Engineer: The target is PTS sugar transporter subunit IIA from Oscillospiraceae: MRITDLLKQSAIELNVSVANKQAAIDKLVSLHEKSGNLVNAAEYKKGILAREEMGTTAVGMEVAIPHAKSKAVKAPALAAITVPNGVNYDAPDGQPCKLIFMIAATTDGDVHLEVLARLMQLLMHEDFTAKLKAAKTPKEFISIIDAKETEKFPDEPKAEVPAKKGYRVLAITACPTGIAHT

The starting minibinder is: SPLIKRLLKILKEEYKEMRRKRGEISEKKRERREQILVFFLFEFAEEFKDKDEELYEMAYDFLGEIIKNGNLYYGLKEPPNPALREIIEEIINQ

Structure prediction before any mutation:
């Protein structure tokens, strides 16, 4: 499974200005809604907020990854924003968030954890996150991710089979190499 | 799924390798990777709490290993997640 299979250009908005955490969530939910992936945007948003009530989905290091499984989601997908001025997301390191990925997942299985794990393996690289925060277009944003995924997972087959609910086998077996290396 | 269990095992082996390579990466880079891993393990544990005891215990034990051996900065400076804070405090007080 590749992040670039889940993230469309239309689900990316760069250089966003949002006043607070709620506004950031609203923006990302609207990107998922515009992509046509939500049967019910209000129901999906309730799931996101319920997860946030358990504790912030801010990772720290200017990154947040709001996520929820919801019956309102048609297929696993990502939305992303960059926020150059930052938004308070109650991050554990006290830093504002400038790069936010929202994971939309169906209720069957553990796809949200698979997507989260893949994102975190990429986000461990400071130069990668810096490039994403500086990206000028959604096409460039995706290109940066695609290059990094290719670098870290060179043996993954390009999708000759449509990328749908079956993102499990190869991405998981290939993902572990980044923790112990610079 | 069996794939997610294999992922957790692989992440644990990569963490052990990172620790064996002490001095090969900066302390700041190691702490960053530990913070990211702690975030993931908490989400993993919460997903399987009351659903799969084995996966929950694997994530809890791995989280405890990182907290005991690493910088506890991530969960102790701010109250970002009451459940994670409780887990961290429980591990520290053992």
């Amino acid at each position: 499974m590749r992040i670039t299979d889940l993230l469309k250009q239309s689900a990316i908005e760069l250089n966003v200005s949002v006043a607070n955490k709620q506004a950031a969530i609203d923006k990302l939910v609207s990107l998922h809604e515009k992509s046509g992936n939500l049967v019910n945007a209000a129901e999906y948003k309730k799931g996101i907020l319920a997860r946030e009530e358990m504790g912030t989905t801010a990772v720290g290091m200017e990154v947040a990854i709001p996520h929820a499984k919801s019956k309102a989601v048609k297929a696993p997908a990502l939305a992303a924003i960059t926020v150059p001025n930052g938004v308070n997301y109650d991050a554990p390191d006290g830093q504002p968030c400038k790069l936010i990925f929202m994971i939309a997942a169906t209720t069957d299985g553990d796809v949200h954890l698979e997507v989260l794990a893949r994102l975190m393996q990429l986000l461990m690289h400071e130069d990668f996150t810096a490039k994403l925060k500086a990206a000028k277009t959604p096409k460039e944003f995706i290109s940066i991710i695609d290059a990094k995924e290719t670098e870290k997972f060179p043996d993954e087959p390009k999708a000759e089979v449509p990328a749908k609910k079956g993102y499990r086998v190869l991405a998981i077996t290939a993902c572990p190499t980044g923790i112990a290396h610079t | 799924s069996p794939l997610i269990k294999r992922l957790l095992k692989i992440l644990k082996e990569e963490y052990k390798e990172m620790r064996r390579k002490r001095g090969e990466i900066s302390e700041k880079k190691r702490e960053r990777r530990e913070q990211i891993l702690v975030f993931f393990l908490f989400e993993f544990a919460e997903e399987f709490k009351d659903k799969d005891e084995e996966l929950y215990e694997m994530a809890y034990d791995f989280l405890g290993e990182i907290i005991k051996n690493g910088n506890l900065y991530y969960g102790l400076k701010e109250p970002p997640n009451p459940a994670l804070r409780e887990i961290i405090e429980e591990i520290i007080n053992q």

Analyst: All structures and binding changes here are computed predictions, not laboratory measurements.

Engineer: The first mutant combines Glu14Lys, Glu47Lys and Tyr74Asp. In the binder, Glu14 on helix 1 touches target Pro176 and Ile179, while Glu47 on helix 2 salt-bridges target Lys69 and hydrogen-bonds to His112. Tyr74, in a loop, has no stable partner. Do these swaps tend to improve or spoil binding?

Analyst: They spoil predicted binding badly, leaving no reliable placement. Lys47 would face target Lys69 with a like charge, a plausible cause, though the three swaps can't be separated.

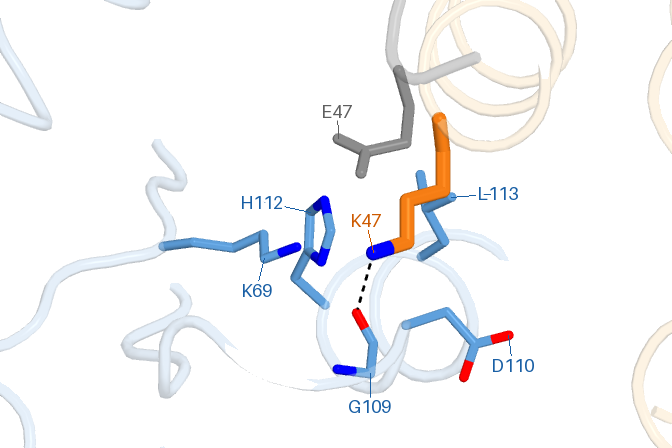
Glu47Lys near target Lys69, Asp110 and His112, with the old side chain gray, the new one orange and target residues blue. In every panel, a dashed line is a polar contact in that particular model; the text counts only contacts that most of the models share.

Engineer: Binder Glu46, on helix 2, only grazes target Met54. Is binding enhanced by Glu46Leu?

Analyst: Yes, predicted binding is enhanced, and this becomes the parent. Leucine settles against Met54, whose greasy side chain probably prefers a hydrocarbon neighbor to a carboxylate. The gain comes despite binder Phe44 losing touch with target Leu113.

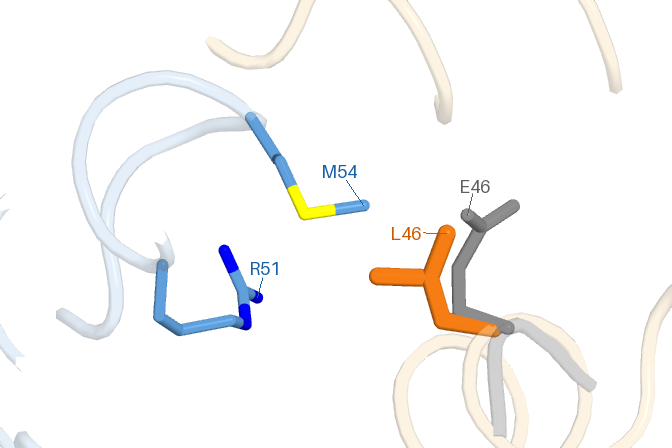
Glu46Leu beside target Arg51 and Met54.

Engineer: Next come Arg32Val, Pro80Val and Asn81Gln. Arg32, on helix 2, hydrogen-bonds to target Thr129 and the backbone of Leu123 and Met124. In a binder loop, Pro80 rests on target Ala91 and Pro92, and Asn81 on Gly55. Does this mutant outperform the parent?

Analyst: No, it is predicted to underperform. Val32 keeps only a contact with target Met61, and Val80 has no steady partner. Gln81 gains a hydrogen bond to the target's Thr56 backbone, but the losses may outweigh it.

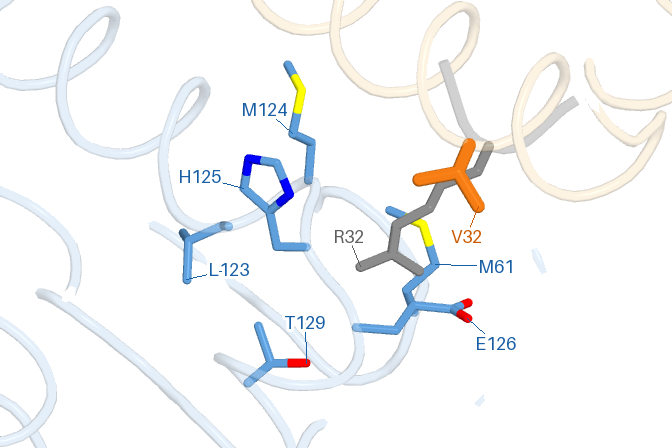
Arg32Val with target Met61, Leu123, Met124, Glu126 and Thr129.

Engineer: What about Glu14Asp, Arg32Met and Leu37Pro? Arg32 makes those hydrogen bonds, while Glu14 just brushes target Gln121 and Leu37, on helix 2, brushes Met120. Do they improve or spoil binding?

Analyst: They spoil it severely in the prediction, and no dependable pose emerges. Methionine can't replace arginine's hydrogen bonds, and proline may disrupt the main binding helix. Either could be responsible.

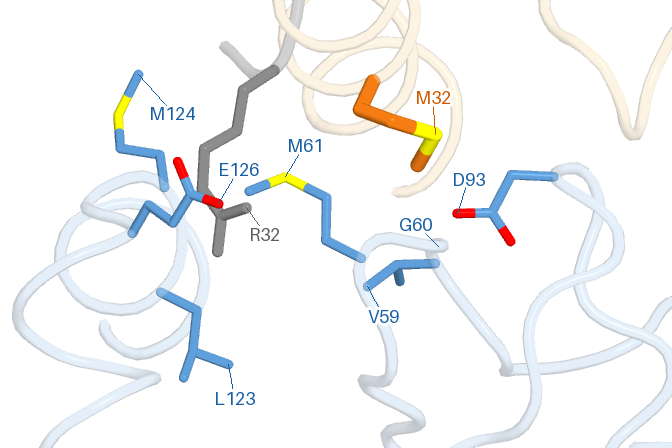
Arg32Met near target Met61, Leu123, Met124 and Glu126.

Engineer: Phe39, on helix 2, lies against target Thr57, Ala58, Val59 and Leu116. Is binding enhanced by Phe39Met?

Analyst: No, predicted binding is greatly diminished, with no trustworthy pose from this one swap. Methionine is hydrophobic too, so the site probably needs the ring's broad, rigid shape.

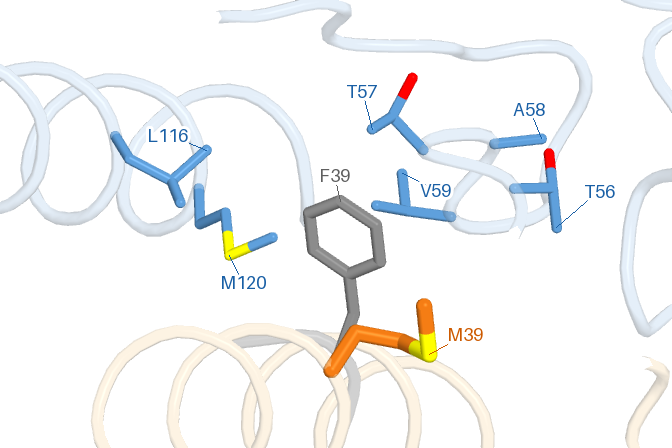
Phe39Met among target Thr57, Ala58, Val59 and Leu116.

Engineer: On helix 1, Ile4 touches target Asp110 and Leu113, and Leu11 has no regular partner. Does Ile4Met with Leu11Phe outperform the parent?

Analyst: Yes, it is predicted to outperform, and both swaps carry forward. Met4 keeps the same partners, and Phe11 reaches target Ala117 and Gln121, though binder Phe40 loses contact with target Leu113. The larger ring plausibly fills a gap, but neither swap is assessed alone.

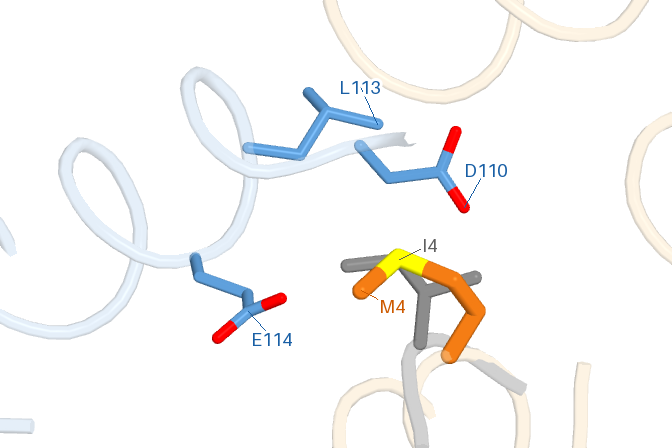
Ile4Met beside target Asp110, Leu113 and Glu114.

Engineer: Now take Lys28Arg, Arg33Lys and Ala83Lys. On helix 2, Lys28 salt-bridges target Glu126 and Arg33 leans on Met124. Ala83, on helix 4, has no steady contact. Does binding tend to improve or suffer?

Analyst: Neither, by the prediction, so the parent stays. Arg28 keeps the salt bridge, Lys33 still meets Met124, and Lys83 only skims target Met54. Trading one long, positive side chain for another seems to preserve what matters.

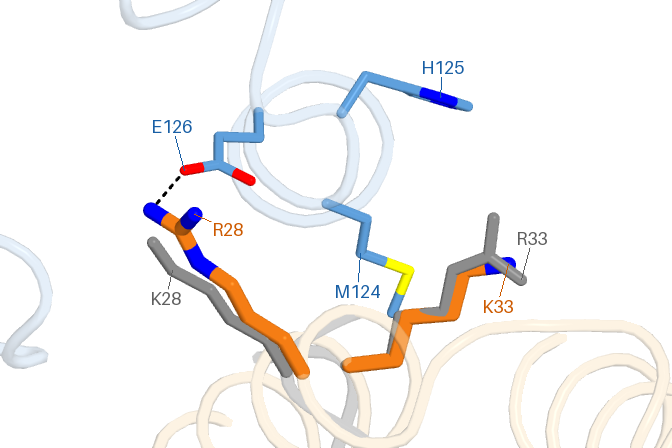
Arg33Lys and Lys28Arg near target Met124, His125 and Glu126.

Engineer: Glu43, on helix 2, salt-bridges target Arg51, hydrogen-bonds to His67 and touches Leu116. Is binding enhanced by Glu43Trp?

Analyst: No, modelled binding is diminished. Tryptophan reaches target Thr57, Val59 and Met120 but gives up both polar bonds. The binder shifts, pulling its Phe39 off target Thr57 and Leu116. Added bulk seems a poor trade for the charge pairing.

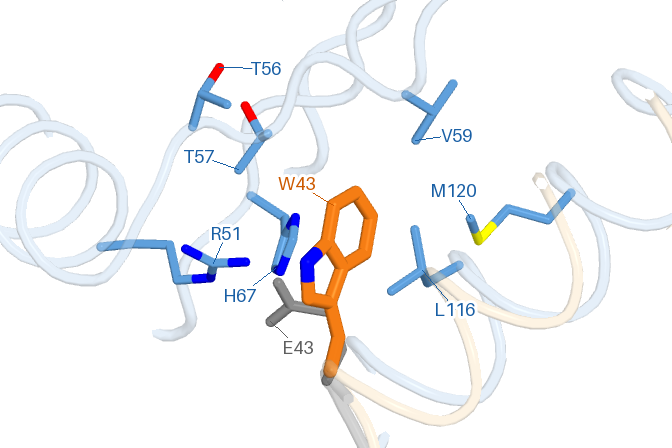
Glu43Trp among target Arg51, Thr57, Val59, His67, Leu116 and Met120.

Engineer: Arg33 rests on target Met124, and Gln35, also on helix 2, on Met61. Does Arg33Lys with Gln35Glu outperform the parent?

Analyst: No, it is predicted to underperform by a wide margin. Both contacts fade, and binder Arg32 loses its hydrogen bond to the target's Met124 backbone. Arg33Lys was tolerated earlier, so I suspect the negative charge beside nonpolar Met61, though that swap isn't isolated.

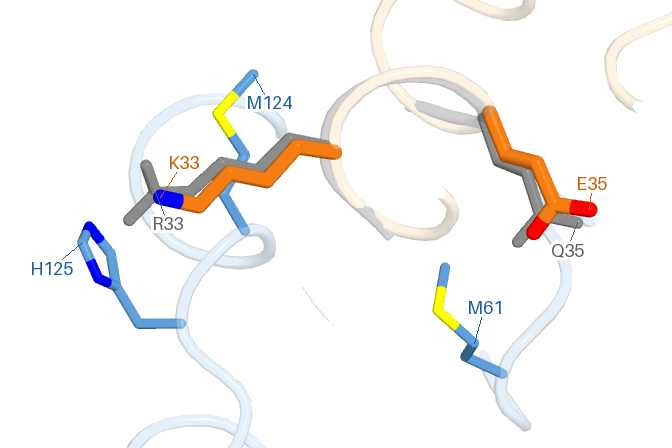
Arg33Lys and Gln35Glu near target Met61, Met124 and His125.

Engineer: Leu3, at the start of helix 1, touches target Glu114. Does Leu3Pro improve or spoil binding?

Analyst: It seems to do neither in the prediction. The contact disappears, suggesting it contributes little, and helices generally tolerate proline in their first turn.

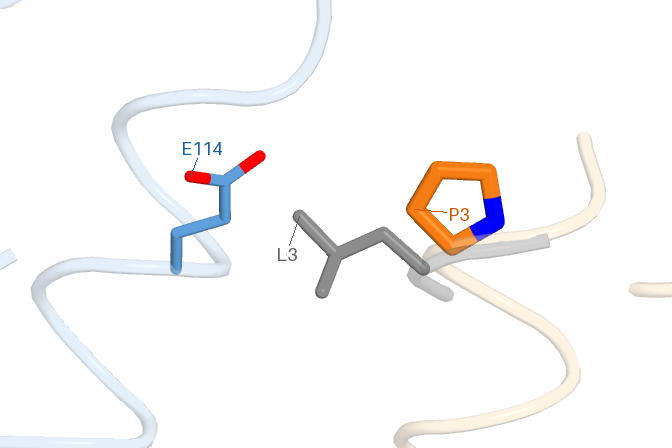
Leu3Pro beside target Glu114.

Engineer: Met18, on helix 1, has no lasting contact, and Gln35 sits against target Met61. Is binding enhanced by Met18Leu with Gln35Lys?

Analyst: No, predicted binding is essentially unaltered. Leu18 grazes target Ile179, and Lys35 keeps the Met61 contact, perhaps through its hydrocarbon stem.

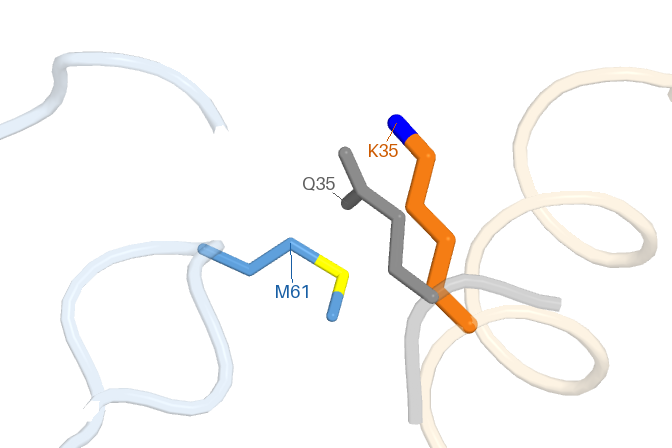
Gln35Lys beside target Met61.

Engineer: Leu7, on helix 1, contacts target Ala117, and Glu43 pairs with target Arg51 and His67. Does Leu7Phe with Glu43Gln outperform the parent?

Analyst: No, it is expected to underperform. Phe7 adds a contact with target Glu114, but Gln43 reduces the Arg51 salt bridge to a hydrogen bond and loses the bond to His67. Binder Lys28 also parts from target Glu126. As with tryptophan, the missing charge at 43 may matter, although Phe7 could contribute.

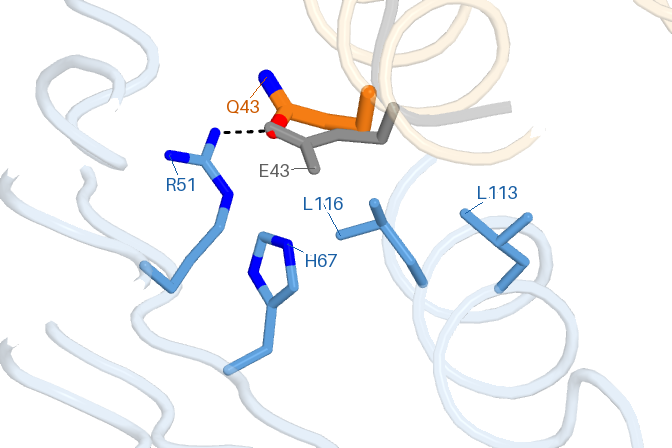
Glu43Gln with target Arg51, His67 and Leu116.

Engineer: Consider Arg33Lys, Ile36Met and Glu43Asp, all on helix 2. Arg33 touches target Met124, Ile36 touches Met61, Met120 and Met124, and Glu43 bonds to Arg51 and His67. Do they improve or spoil binding?

Analyst: They improve predicted binding, making this the parent. Lys33 stays on Met124, and Asp43 keeps both polar bonds. Met36 trades Met61 for target Val59 and Leu123, while binder Phe39 gains target Ile65 and Phe40 regains Leu113. A flexible methionine and a shorter acid may seat the helix more snugly, but the credit belongs to the set.

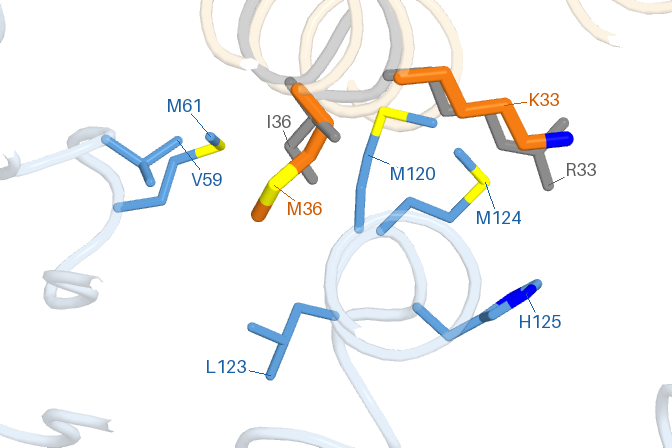
Ile36Met and Arg33Lys near target Val59, Met120, Leu123 and Met124.

Engineer: Phe62, on helix 3, makes no consistent target contact. Is binding enhanced by Phe62Leu?

Analyst: No, computed binding is essentially unaltered. Leucine also stays clear of the target, which probably explains it.

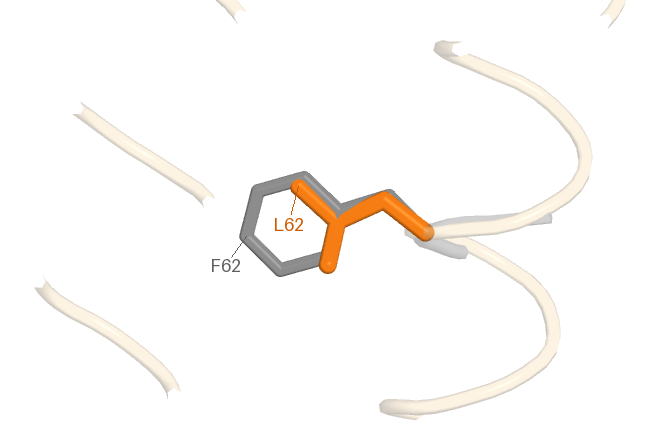
Phe62Leu, with no target residue close enough to draw.

Engineer: In this parent, neither Glu14 nor Met18 on helix 1 holds a steady contact. Does Glu14Ile with Met18Leu outperform it?

Analyst: No, they are predicted to perform alike. Ile14 reaches target Met124, and Leu18 finds no partner. Binder Arg32 replaces Lys28 in the salt bridge to target Glu126, while hydrogen bonds to target Asp110 and Leu123 vanish, so gains and losses may cancel.

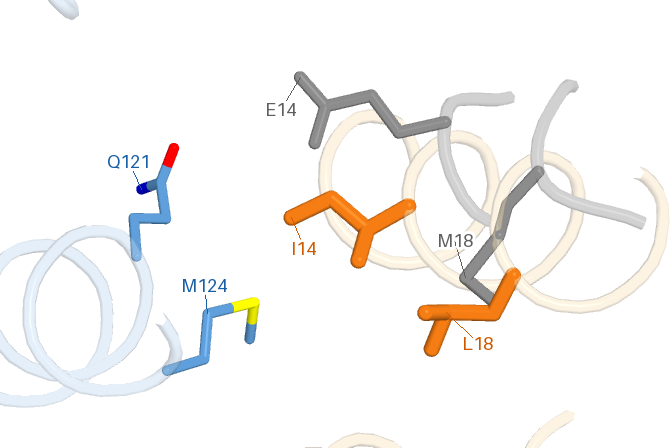
Glu14Ile and Met18Leu near target Gln121 and Met124.

Engineer: Gln35 now touches target Val59 and Met61 and hydrogen-bonds to the Val59 backbone. Does Gln35Lys alone improve or spoil binding?

Analyst: Neither, according to the prediction, so the parent stays. Lysine keeps only the Met61 contact, suggesting that the hydrogen bond is dispensable.

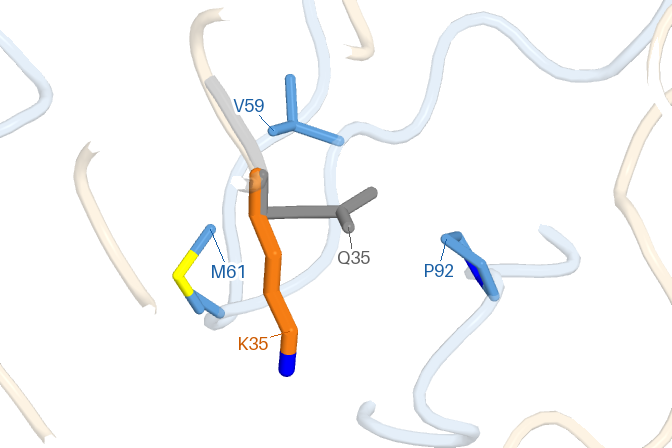
Gln35Lys near target Val59, Met61 and Pro92.

Engineer: Which design is best overall?

Analyst: The one carrying Ile4Met, Leu11Phe, Arg33Lys, Ile36Met, Glu43Asp and Glu46Leu. It has a confidently modelled interface and is predicted to bind far better than the start: SPLMKRLLKIFKEEYKEMRRKRGEISEKKRERKEQMLVFFLFDFALEFKDKDEELYEMAYDFLGEIIKNGNLYYGLKEPPNPALREIIEEIINQ

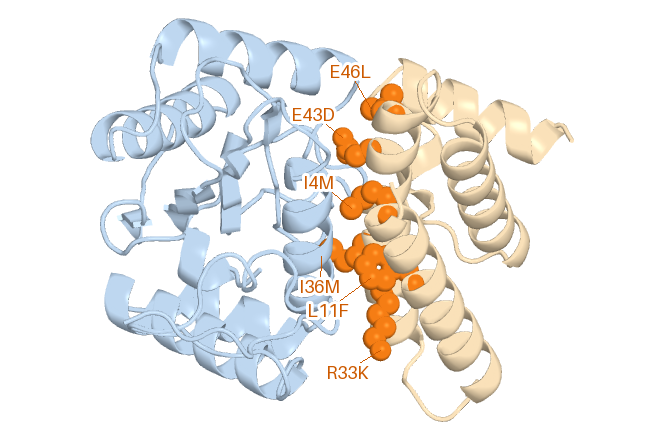
The whole final complex, with the target pale blue, the binder pale orange and side chains that differ from the start as orange spheres.

Engineer: What does this target want from a binder?

Analyst: The predictions favor a hydrophobic face on helix 2: an aromatic ring at 39 against target Thr57, Val59 and Leu116, and leucine at 46 against Met54. The best design also lays Met36 and Phe40 over target Met120, with Met4 and Phe11 from helix 1 against target Leu113 and Ala117, though their individual contributions are unresolved.

Among polar contacts, they favor an acid at 43 for target Arg51 and His67. Less certainly, they favor Glu47 for target Lys69 and His112, and Arg32 for the target backbone at Leu123 and Met124. Binder positions 3, 18 and 62 look tolerant.

They disfavor replacing the ring at 39 with methionine or the acid at 43 with a neutral residue. On evidence from combined swaps only, also avoid an acid at 35, a positive charge at 47 and proline in the middle of helix 2.